# Reading a minibinder's interface with a CBS domain protein

The target is a CBS domain-containing protein from Bacillales, possibly a single domain of the full protein. Its site is a largely helical surface, with hydrophobic side chains bordered by charged residues and loops.

Target sequence: MAVIEEVMTRSVETCSPSSSVIEVAKKMKELDVGVMPLEEGNQLVGLVTDRDIVINGLAEKETGDFKARDVMTKDPECVHPDTDINEAFNLMSEKQIRRLPVVDQNNQLAGIVSIGDLAVKLNENRESGDALDQISRPAKPEK

Starting minibinder, 91 residues: SSASSSSRRAILRRAERMMLRALDAGADDIADAIDEEEFEAFLSWLEENYGGEFSKEDLREELERAKAAKSPFAFMYILFRPLLFILNRNN

Predicted structure:
Amino acid sequence: MAVIEEVMTRSVETCSPSSSVIEVAKKMKELDVGVMPLEEGNQLVGLVTDRDIVINGLAEKETGDFKARDVMTKDPECVHPDTDINEAFNLMSEKQIRRLPVVDQNNQLAGIVSIGDLAVKLNENRESGDALDQISRPAKPEK
Amino acid sequence: SSASSSSRRAILRRAERMMLRALDAGADDIADAIDEEEFEAFLSWLEENYGGEFSKEDLREELERAKAAKSPFAFMYILFRPLLFILNRNN
């Protein structure tokens, strides 16, 4: 059983919910990502997506002085480091989520995963399993 | 310089459309998703209404860099910066 900890990105850049949306957009550009986790007091408090900024920021606000908390998704769907990757893949597919924060039991951000990362790992497990079966068959006396 | 409320709202909607098309297209299709005539119209509007605050040449260079980098987020940022300036001037 492969778990999220094996595939998650650990060194995740985050923003404060008090960050301006321009600061969040700049980080998305610099890191080439479309989602930004928000942390406060070493706790995950939300997510901001590229579409949140465009749709909920520019189109909805009468002012350019809005913060990440004003456009964020509160209480995002999360998984844990020990979550089975098949379970996480099914959750992401069912909820149409492309990226999930990974949190520990204290709601502290441990990483982030994408549905693409899960798909690659699931394919690698299938290929590695096949290769090990071939190698193991011919010459493995056990004690 | 300044812009009417109606003109400002129209440019925000057009910029939103441009950004969403680029984000939907993703890295491999970003160059085809950017409507260069529409981008030039946006630059002309900025120059006419806020000349001196934004360089059309700098924004064109940023566009070419975003296309070369295959970065829809870089393109989003190109539009987002001047739009926030516009919103702050009028509110």
């Amino acid at each position: 059983m492969a778990v999220i900890e094996e595939v998650m990105t650990r060194s995740v850049e985050t923003c404060s919910p008090s960050s301006s949306v321009i600061e969040v957009a700049k980080k998305m550009k610099e890191l080439d990502v479309g989602v930004m986790p928000l942390e406060e007091g070493n706790q995950l408090v939300g997510l901001v997506t590229d579409r949140d900024i465009v749709i909920n920021g520019l189109a909805e606000k009468e002012t350019g002085d809005f913060k990440a908390r004003d456009v964020m998704t509160k209480d995002p769907e999360c998984v844990h480091p020990d979550t089975d990757i098949n379970e996480a893949f099914n959750l992401m597919s069912e909820k149409q989520i492309r990226r999930l924060p990974v949190v520990d039991q204290n709601n502290q951000l441990a990483g982030i995963v994408s549905i693409g990362d899960l798909a690659v790992k699931l394919n690698e497990n299938r290929e590695s399993g096949d290769a090990l079966d071939q190698i193991s068959r011919p010459a493995k006396p056990e004690k | 310089s300044s812009a009417s409320s109606s003109s400002r709202r129209a440019i925000l909607r057009r910029a939103e459309r441009m950004m969403l098309r680029a984000l939907d297209a993703g890295a491999d299709d970003i160059a085809d998703a950017i409507d260069e005539e529409e981008f030039e119209a946006f630059l002309s509007w900025l120059e006419e209404n806020y000349g001196g605050e934004f360089s059309k040449e700098d924004l064109r260079e940023e566009l070419e860099r975003a296309k070369a980098a295959k970065s829809p987020f870089a393109f989003m940022y190109i539009l987002f910066r001047p739009l926030l300036f516009i919103l702050n001037r009028n509110n």

All structures and changes in binding described here are computed, not measured.

At the start, binder helix 1 lies against target D50, R51, V54 and I55, while helix 4 runs from target K29, past I22 and L58, to the loop around G64. Each design makes two substitutions in the best design so far, and they are carried forward only if the prediction improves.

## Where helices 1 and 4 meet the target

The first design changes E to L at position 16 and A to S at position 74. Predicted target engagement improves over the start. Binder E16 rests on target V54, whereas L16 reaches target L58 and A59, a plausible home for a nonpolar side chain. Binder position 74 touches target K29 either way. Neither substitution can be credited alone, and both are carried forward.

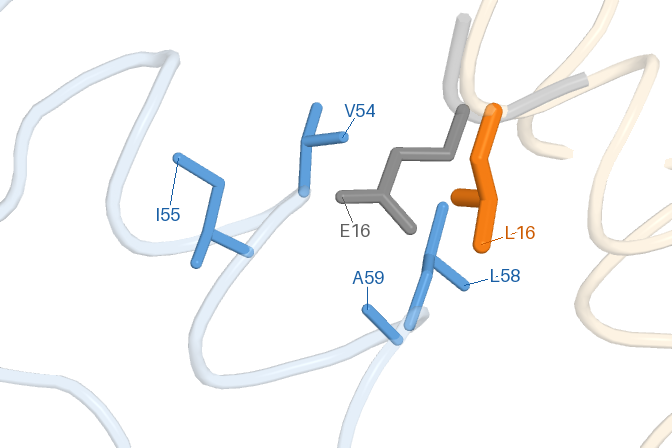
E to L at position 16 near target V54, I55, L58 and A59, with the old side chain gray, the new one orange and target residues blue. These views use one predicted model apiece and draw its polar contacts as dashes; some don't hold up in repeat predictions, and the text doesn't count them.

With F to K at position 73 and Y to Q at position 77, the design is predicted to bind far less strongly than the best design so far. Binder F73 had covered target D32, V33, G34 and D50, and binder Y77 had covered target I22, A25, K26 and K29. Flexible polar chains may replace that surface poorly, but the variant cannot be placed reliably.

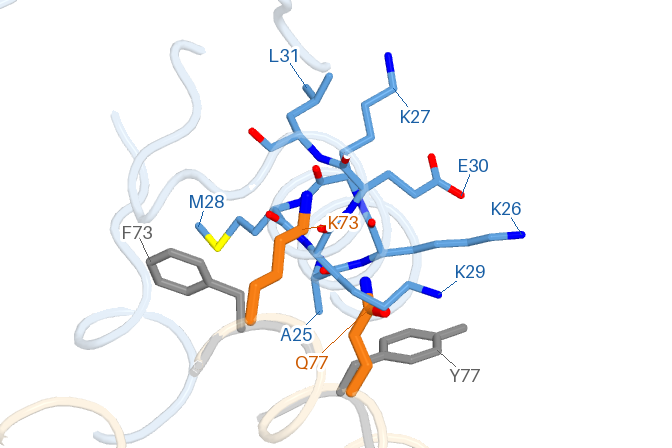
F to K at position 73 and Y to Q at position 77, overlaid on the earlier pose beside target A25 through L31.

Changing L to F at position 23 and N to D at position 88 seems highly unfavorable to modelled binding. Beforehand, binder L23 touches target D50, and binder N88 hydrogen-bonds to the backbone of target G64. Aspartate lacks asparagine's donor group, which could matter, although the new contacts are uncertain.

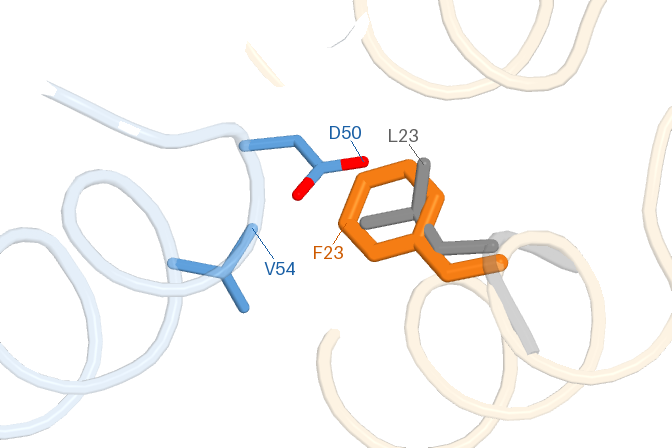
L to F at position 23, overlaid on the earlier pose near target D50 and V54.

Next come L to V at position 23 and N to I at position 88. Predicted engagement falls far below the best design so far. No dependable pose emerges, but isoleucine's side chain cannot hydrogen-bond to target G64, and valine offers less reach toward target D50. Either change could be responsible.

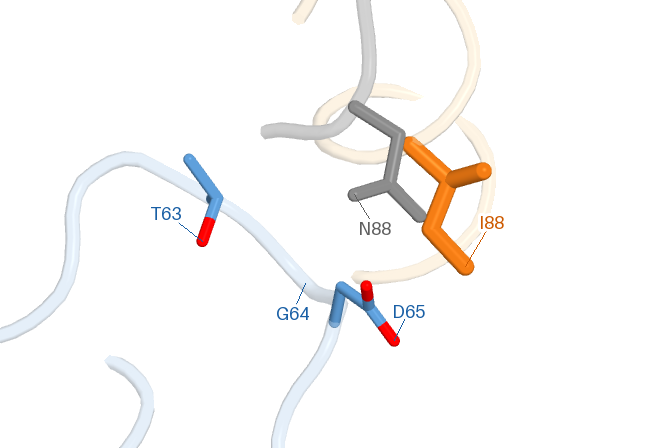
N to I at position 88 beside target T63, G64 and D65.

A design with F to S at position 73 and F to L at position 80 is predicted to bind more strongly than the best design so far. Binder S73 trades the ring's contacts around target V33 for a hydrogen bond to the backbone of target M28. Binder L80 keeps target I22, I53 and L58 while releasing V21 and A25. A small donor and a compact hydrophobe apparently suit these spots in combination, and both are carried forward.

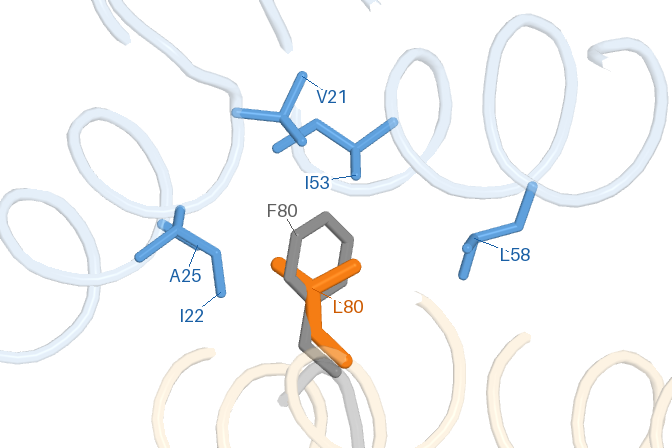
F to L at position 80 among target V21, I22, A25, I53 and L58.

## The patch around target L58 and its rim

Introducing M to P at position 19 and L to S at position 84 appears very unfavorable to predicted binding. Binder P19 keeps target V54 but loses L58, and proline may distort the helix. Binder L84 had nestled among target V21, I22, L58, G64 and F66. Serine reaches only G64, probably leaving hydrophobic surface uncovered.

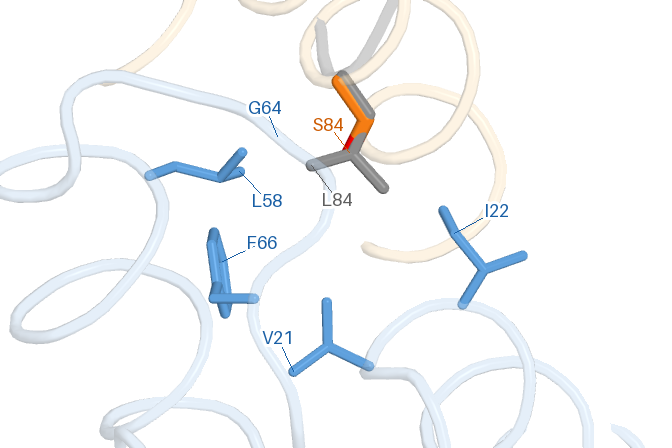
L to S at position 84 with target V21, I22, L58, G64 and F66.

The effect of L to W at position 83 and L to M at position 84 is reduced computed engagement relative to the best design so far. Binder W83 still touches only target L58, so its bulk finds no new partner. Binder M84 loses target V21 and L58, suggesting that shape matters here as well as hydrophobicity.

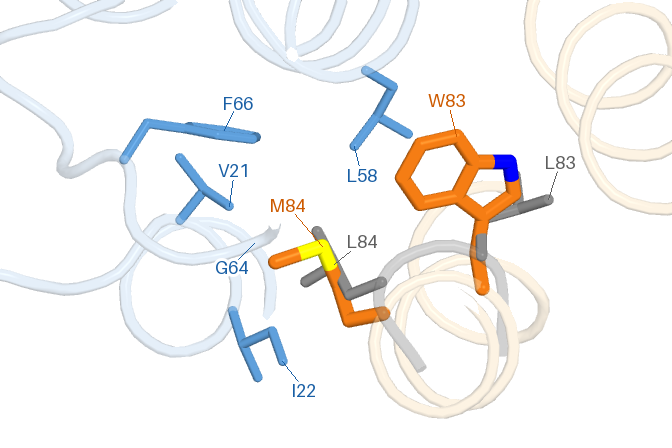
L to W at position 83 and L to M at position 84 near target V21, I22, L58 and F66.

With D to S at position 28 and Y to F at position 77, expected binding is about as strong as in the best design so far. Binder position 28 sits in a loop and makes no lasting target contact in either form. Binder F77 loses target I22 but retains A25, K26 and K29, so the ring, lying along the lysines, may matter more than the hydroxyl.

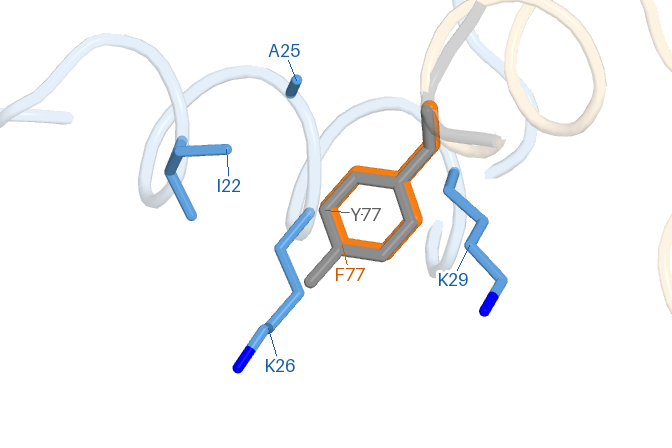
Y to F at position 77 against target I22, A25, K26 and K29.

Changing L to I at position 23 and N to K at position 91 seems inconsequential for predicted binding. Binder I23 stays on target D50 and adds R51, while the binder's last residue touches target T63 as either asparagine or lysine. The added contact brings no evident benefit, and neither substitution is kept.

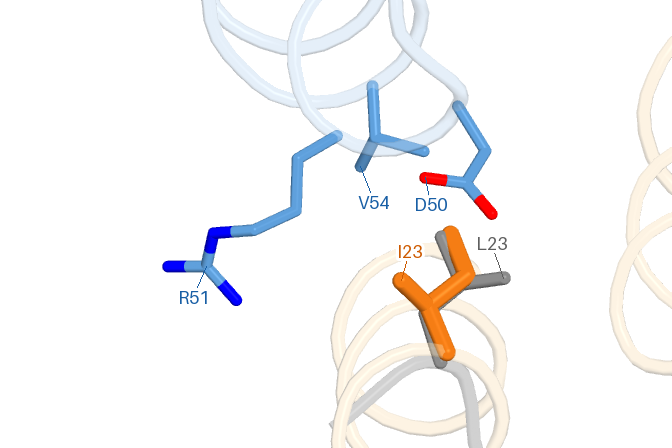
L to I at position 23 near target D50, R51 and V54.

Another design changes L to D at position 16 and N to Y at position 91. Modelled engagement drops sharply from the best design so far. Binder D16 leaves target L58 and A59 for V54, echoing the original glutamate, and binder Y91 loses target T63. A carboxylate probably suits this nonpolar patch poorly, though position 91 may share the blame.

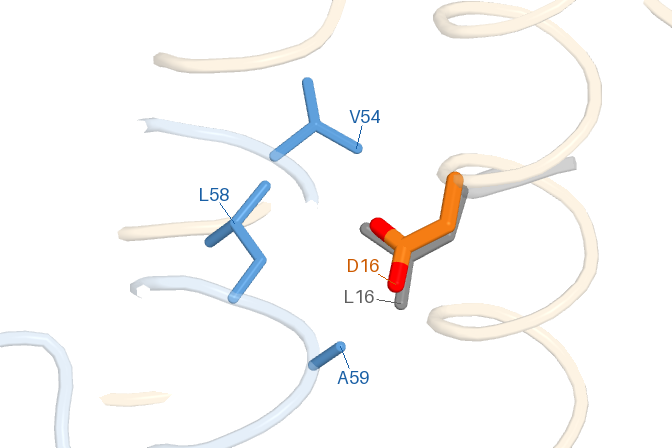
L to D at position 16 beside target V54, L58 and A59.

The variant with L to E at position 16 and L to P at position 20 is predicted to bind much more weakly than the best design so far. The two leucines had covered target V54, I55, L58 and A59. The new arrangement is unresolved, but it brings back a charge and puts proline, which lacks a backbone hydrogen-bond donor, inside helix 1.

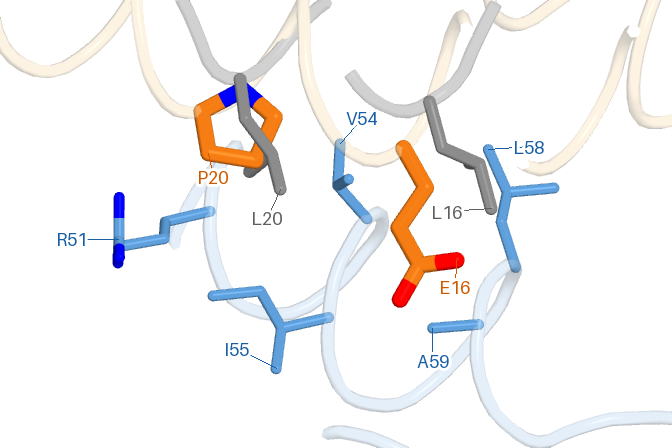
L to E at position 16 and L to P at position 20 with target R51, V54, I55, L58 and A59.

Together, L to E at position 83 and L to F at position 87 look strongly unfavorable to computed binding. Both leucines had touched target L58, with binder L87 also reaching target T63 and G64. Neither replacement holds a contact. The binder shifts and its L80 and L84 lose partners too, suggesting that the disturbance spreads along helix 4.

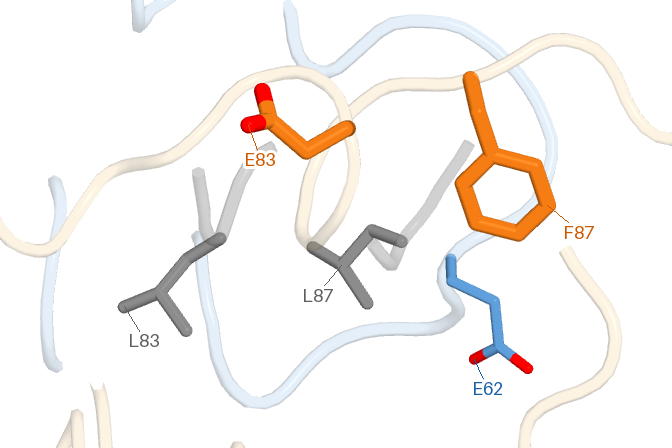
L to E at position 83 and L to F at position 87 near target E62, with the old binder overlaid on the new pose.

## The target helix bearing D50 and its surroundings

After M to V at position 19 and L to H at position 80, predicted engagement is far below the best design so far. Binder M19 had reached target V54 and L58, and binder L80 had met target I22, I53 and L58. Valine is shorter and histidine more polar, so either might weaken this packing, but there is no trustworthy pose to confirm it.

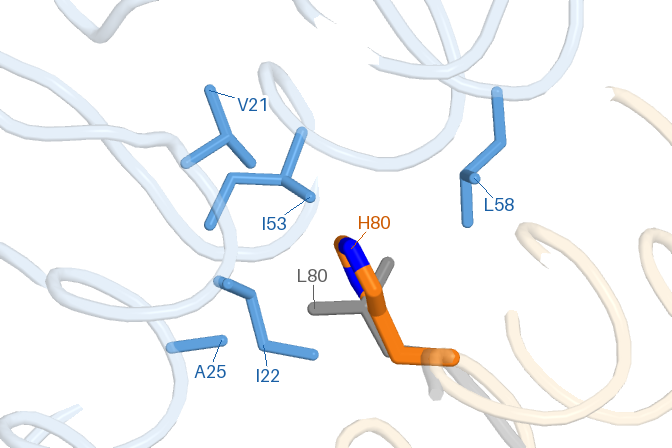
L to H at position 80 among target V21, I22, A25, I53 and L58.

With L to E at position 23 and N to D at position 91, the design is expected to bind less strongly than the best design so far. Binder E23 forms a salt bridge with target R51, but brings negative charge close to target D50, where leucine had rested. Repulsion may offset the attraction, and binder D91 also loses target T63.

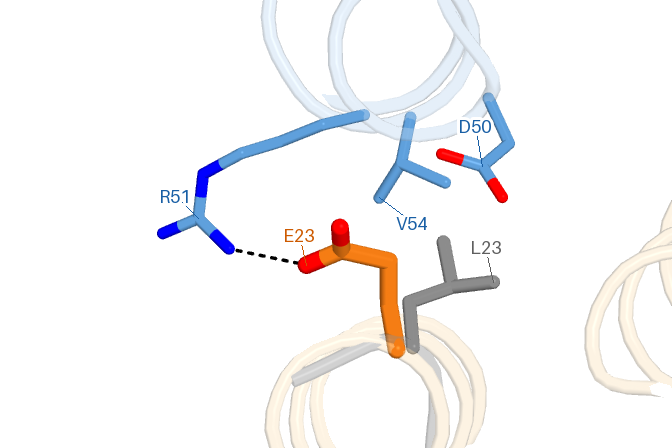
L to E at position 23 beside target D50, R51 and V54.

Introducing L to Y at position 80 and L to F at position 84 seems to make little difference to predicted binding. Binder Y80 trades target I22 for A25 and hydrogen-bonds to the side chain and backbone of target D50. Binder F84 keeps all of leucine's partners. Meanwhile binder M76 loses target A25 and I53, which may cancel any gain.

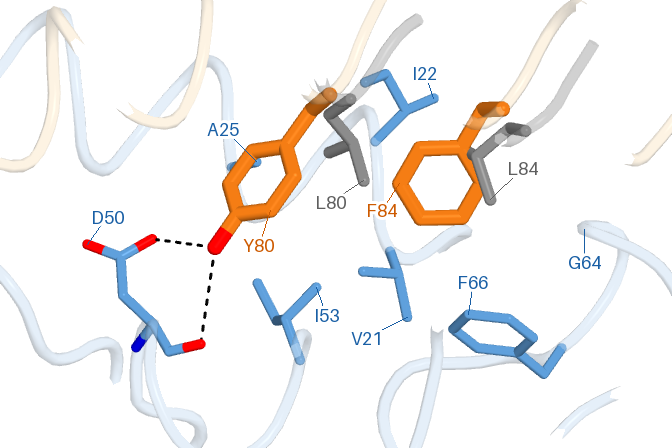
L to Y at position 80 and L to F at position 84 with target V21, I22, A25, D50, I53 and F66.

For L to M at position 80 and L to M at position 83, computed engagement is comparable to the best design so far. Binder M80 gains target V21 and A25 but gives up L58, which binder M83 still touches. Flexible nonpolar chains appear to be adequate stand-ins for these leucines.

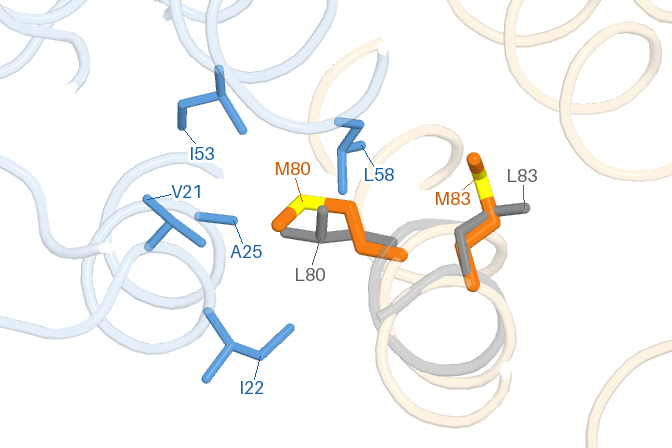
L to M at positions 80 and 83 near target V21, I22, A25, I53 and L58.

A design with M to Y at position 19 and L to F at position 87 is predicted to bind far less strongly than the best design so far. Binder Y19 keeps target V54 and hydrogen-bonds to target D50, while binder F87 keeps target T63 and swaps G64 for E62. Both positions lose target L58, and the new contacts may be poor compensation.

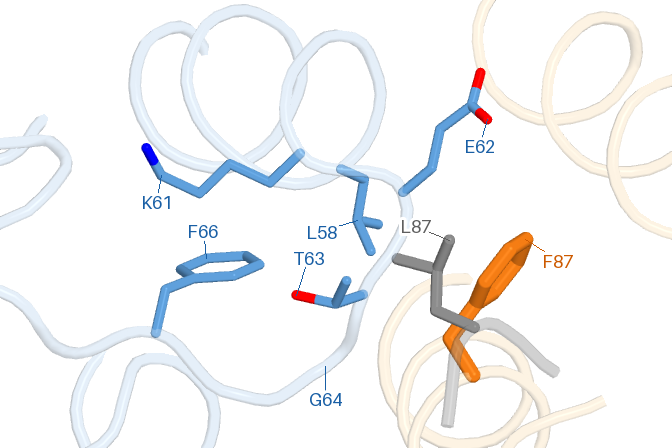
L to F at position 87 beside target L58, K61, E62, T63, G64 and F66.

Changing L to P at position 20 and Y to N at position 77 appears very unfavorable to modelled binding. Binder L20 had lain on target V54 and I55, and binder Y77 had spanned target I22, A25, K26 and K29. A distorted helix and a missing ring are both plausible causes, though the variant's placement is uncertain.

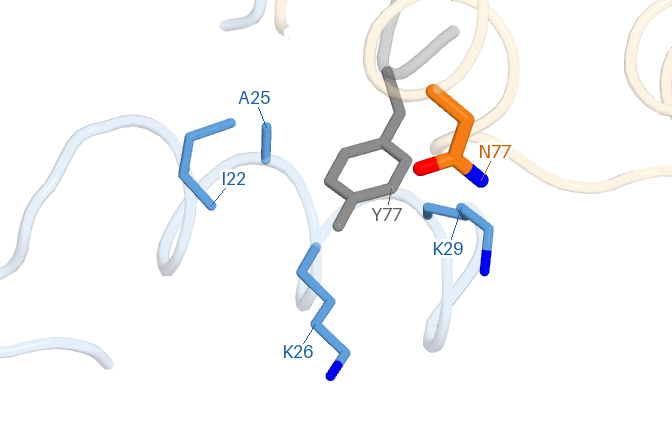
Y to N at position 77, overlaid on the earlier pose near target I22, A25, K26 and K29.

With D to T at position 24 and S to D at position 71, predicted engagement is greatly reduced from the best design so far. Binder D24 had formed a salt bridge with target R51, and binder S71, in a loop, a hydrogen bond with target D32. No reliable pose is found, but threonine removes an attracting charge and aspartate may add a repelling one.

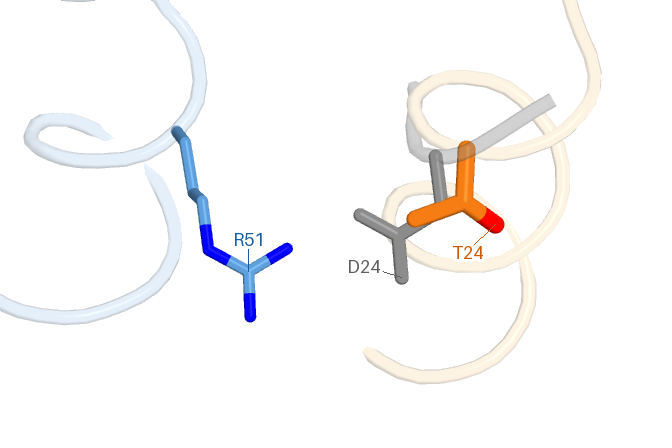
D to T at position 24 beside target R51.

## The whole interface

The best design overall carries E to L at position 16, F to S at position 73, A to S at position 74 and F to L at position 80. It is predicted to bind far better than the start, and its interface is modelled with confidence.

Final sequence: SSASSSSRRAILRRALRMMLRALDAGADDIADAIDEEEFEAFLSWLEENYGGEFSKEDLREELERAKAAKSPSSFMYILLRPLLFILNRNN

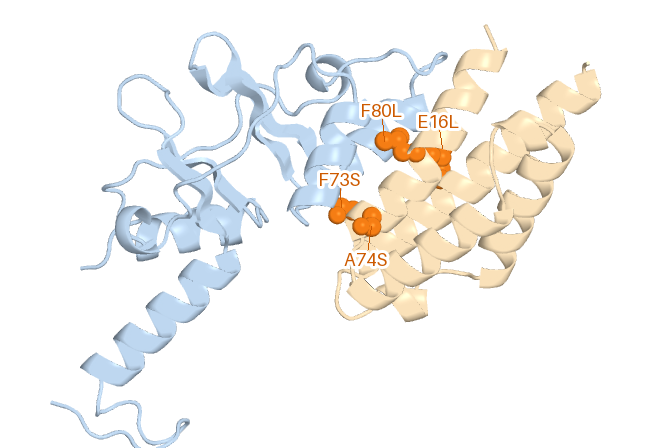
The final complex, with the target pale blue, the binder pale orange and side chains that differ from the start as orange spheres.

Because substitutions come in pairs, preferences at single positions are inferences. The predictions favor hydrophobic coverage of target I22, I53, V54, L58 and their neighbors by binder L16, M19, L20, M76, L80, L83, L84 and L87, along with an aromatic ring at position 77. Methionines at 80 and 83 are tolerated together, as is tyrosine at 80 with phenylalanine at 84.

At the rim, they favor leucine or isoleucine at binder position 23 and retention of the polar pairings: binder D24 with target R51, binder S71 with target D32, and binder S73 and N88 with the target backbone at M28 and G64, respectively.

The predictions disfavor designs with proline in helix 1, acidic residues at binder positions 16, 23, 71 or 83, serine at 84 or phenylalanine at 87. Above all, they favor keeping the patch around target L58 covered by well-fitting nonpolar side chains.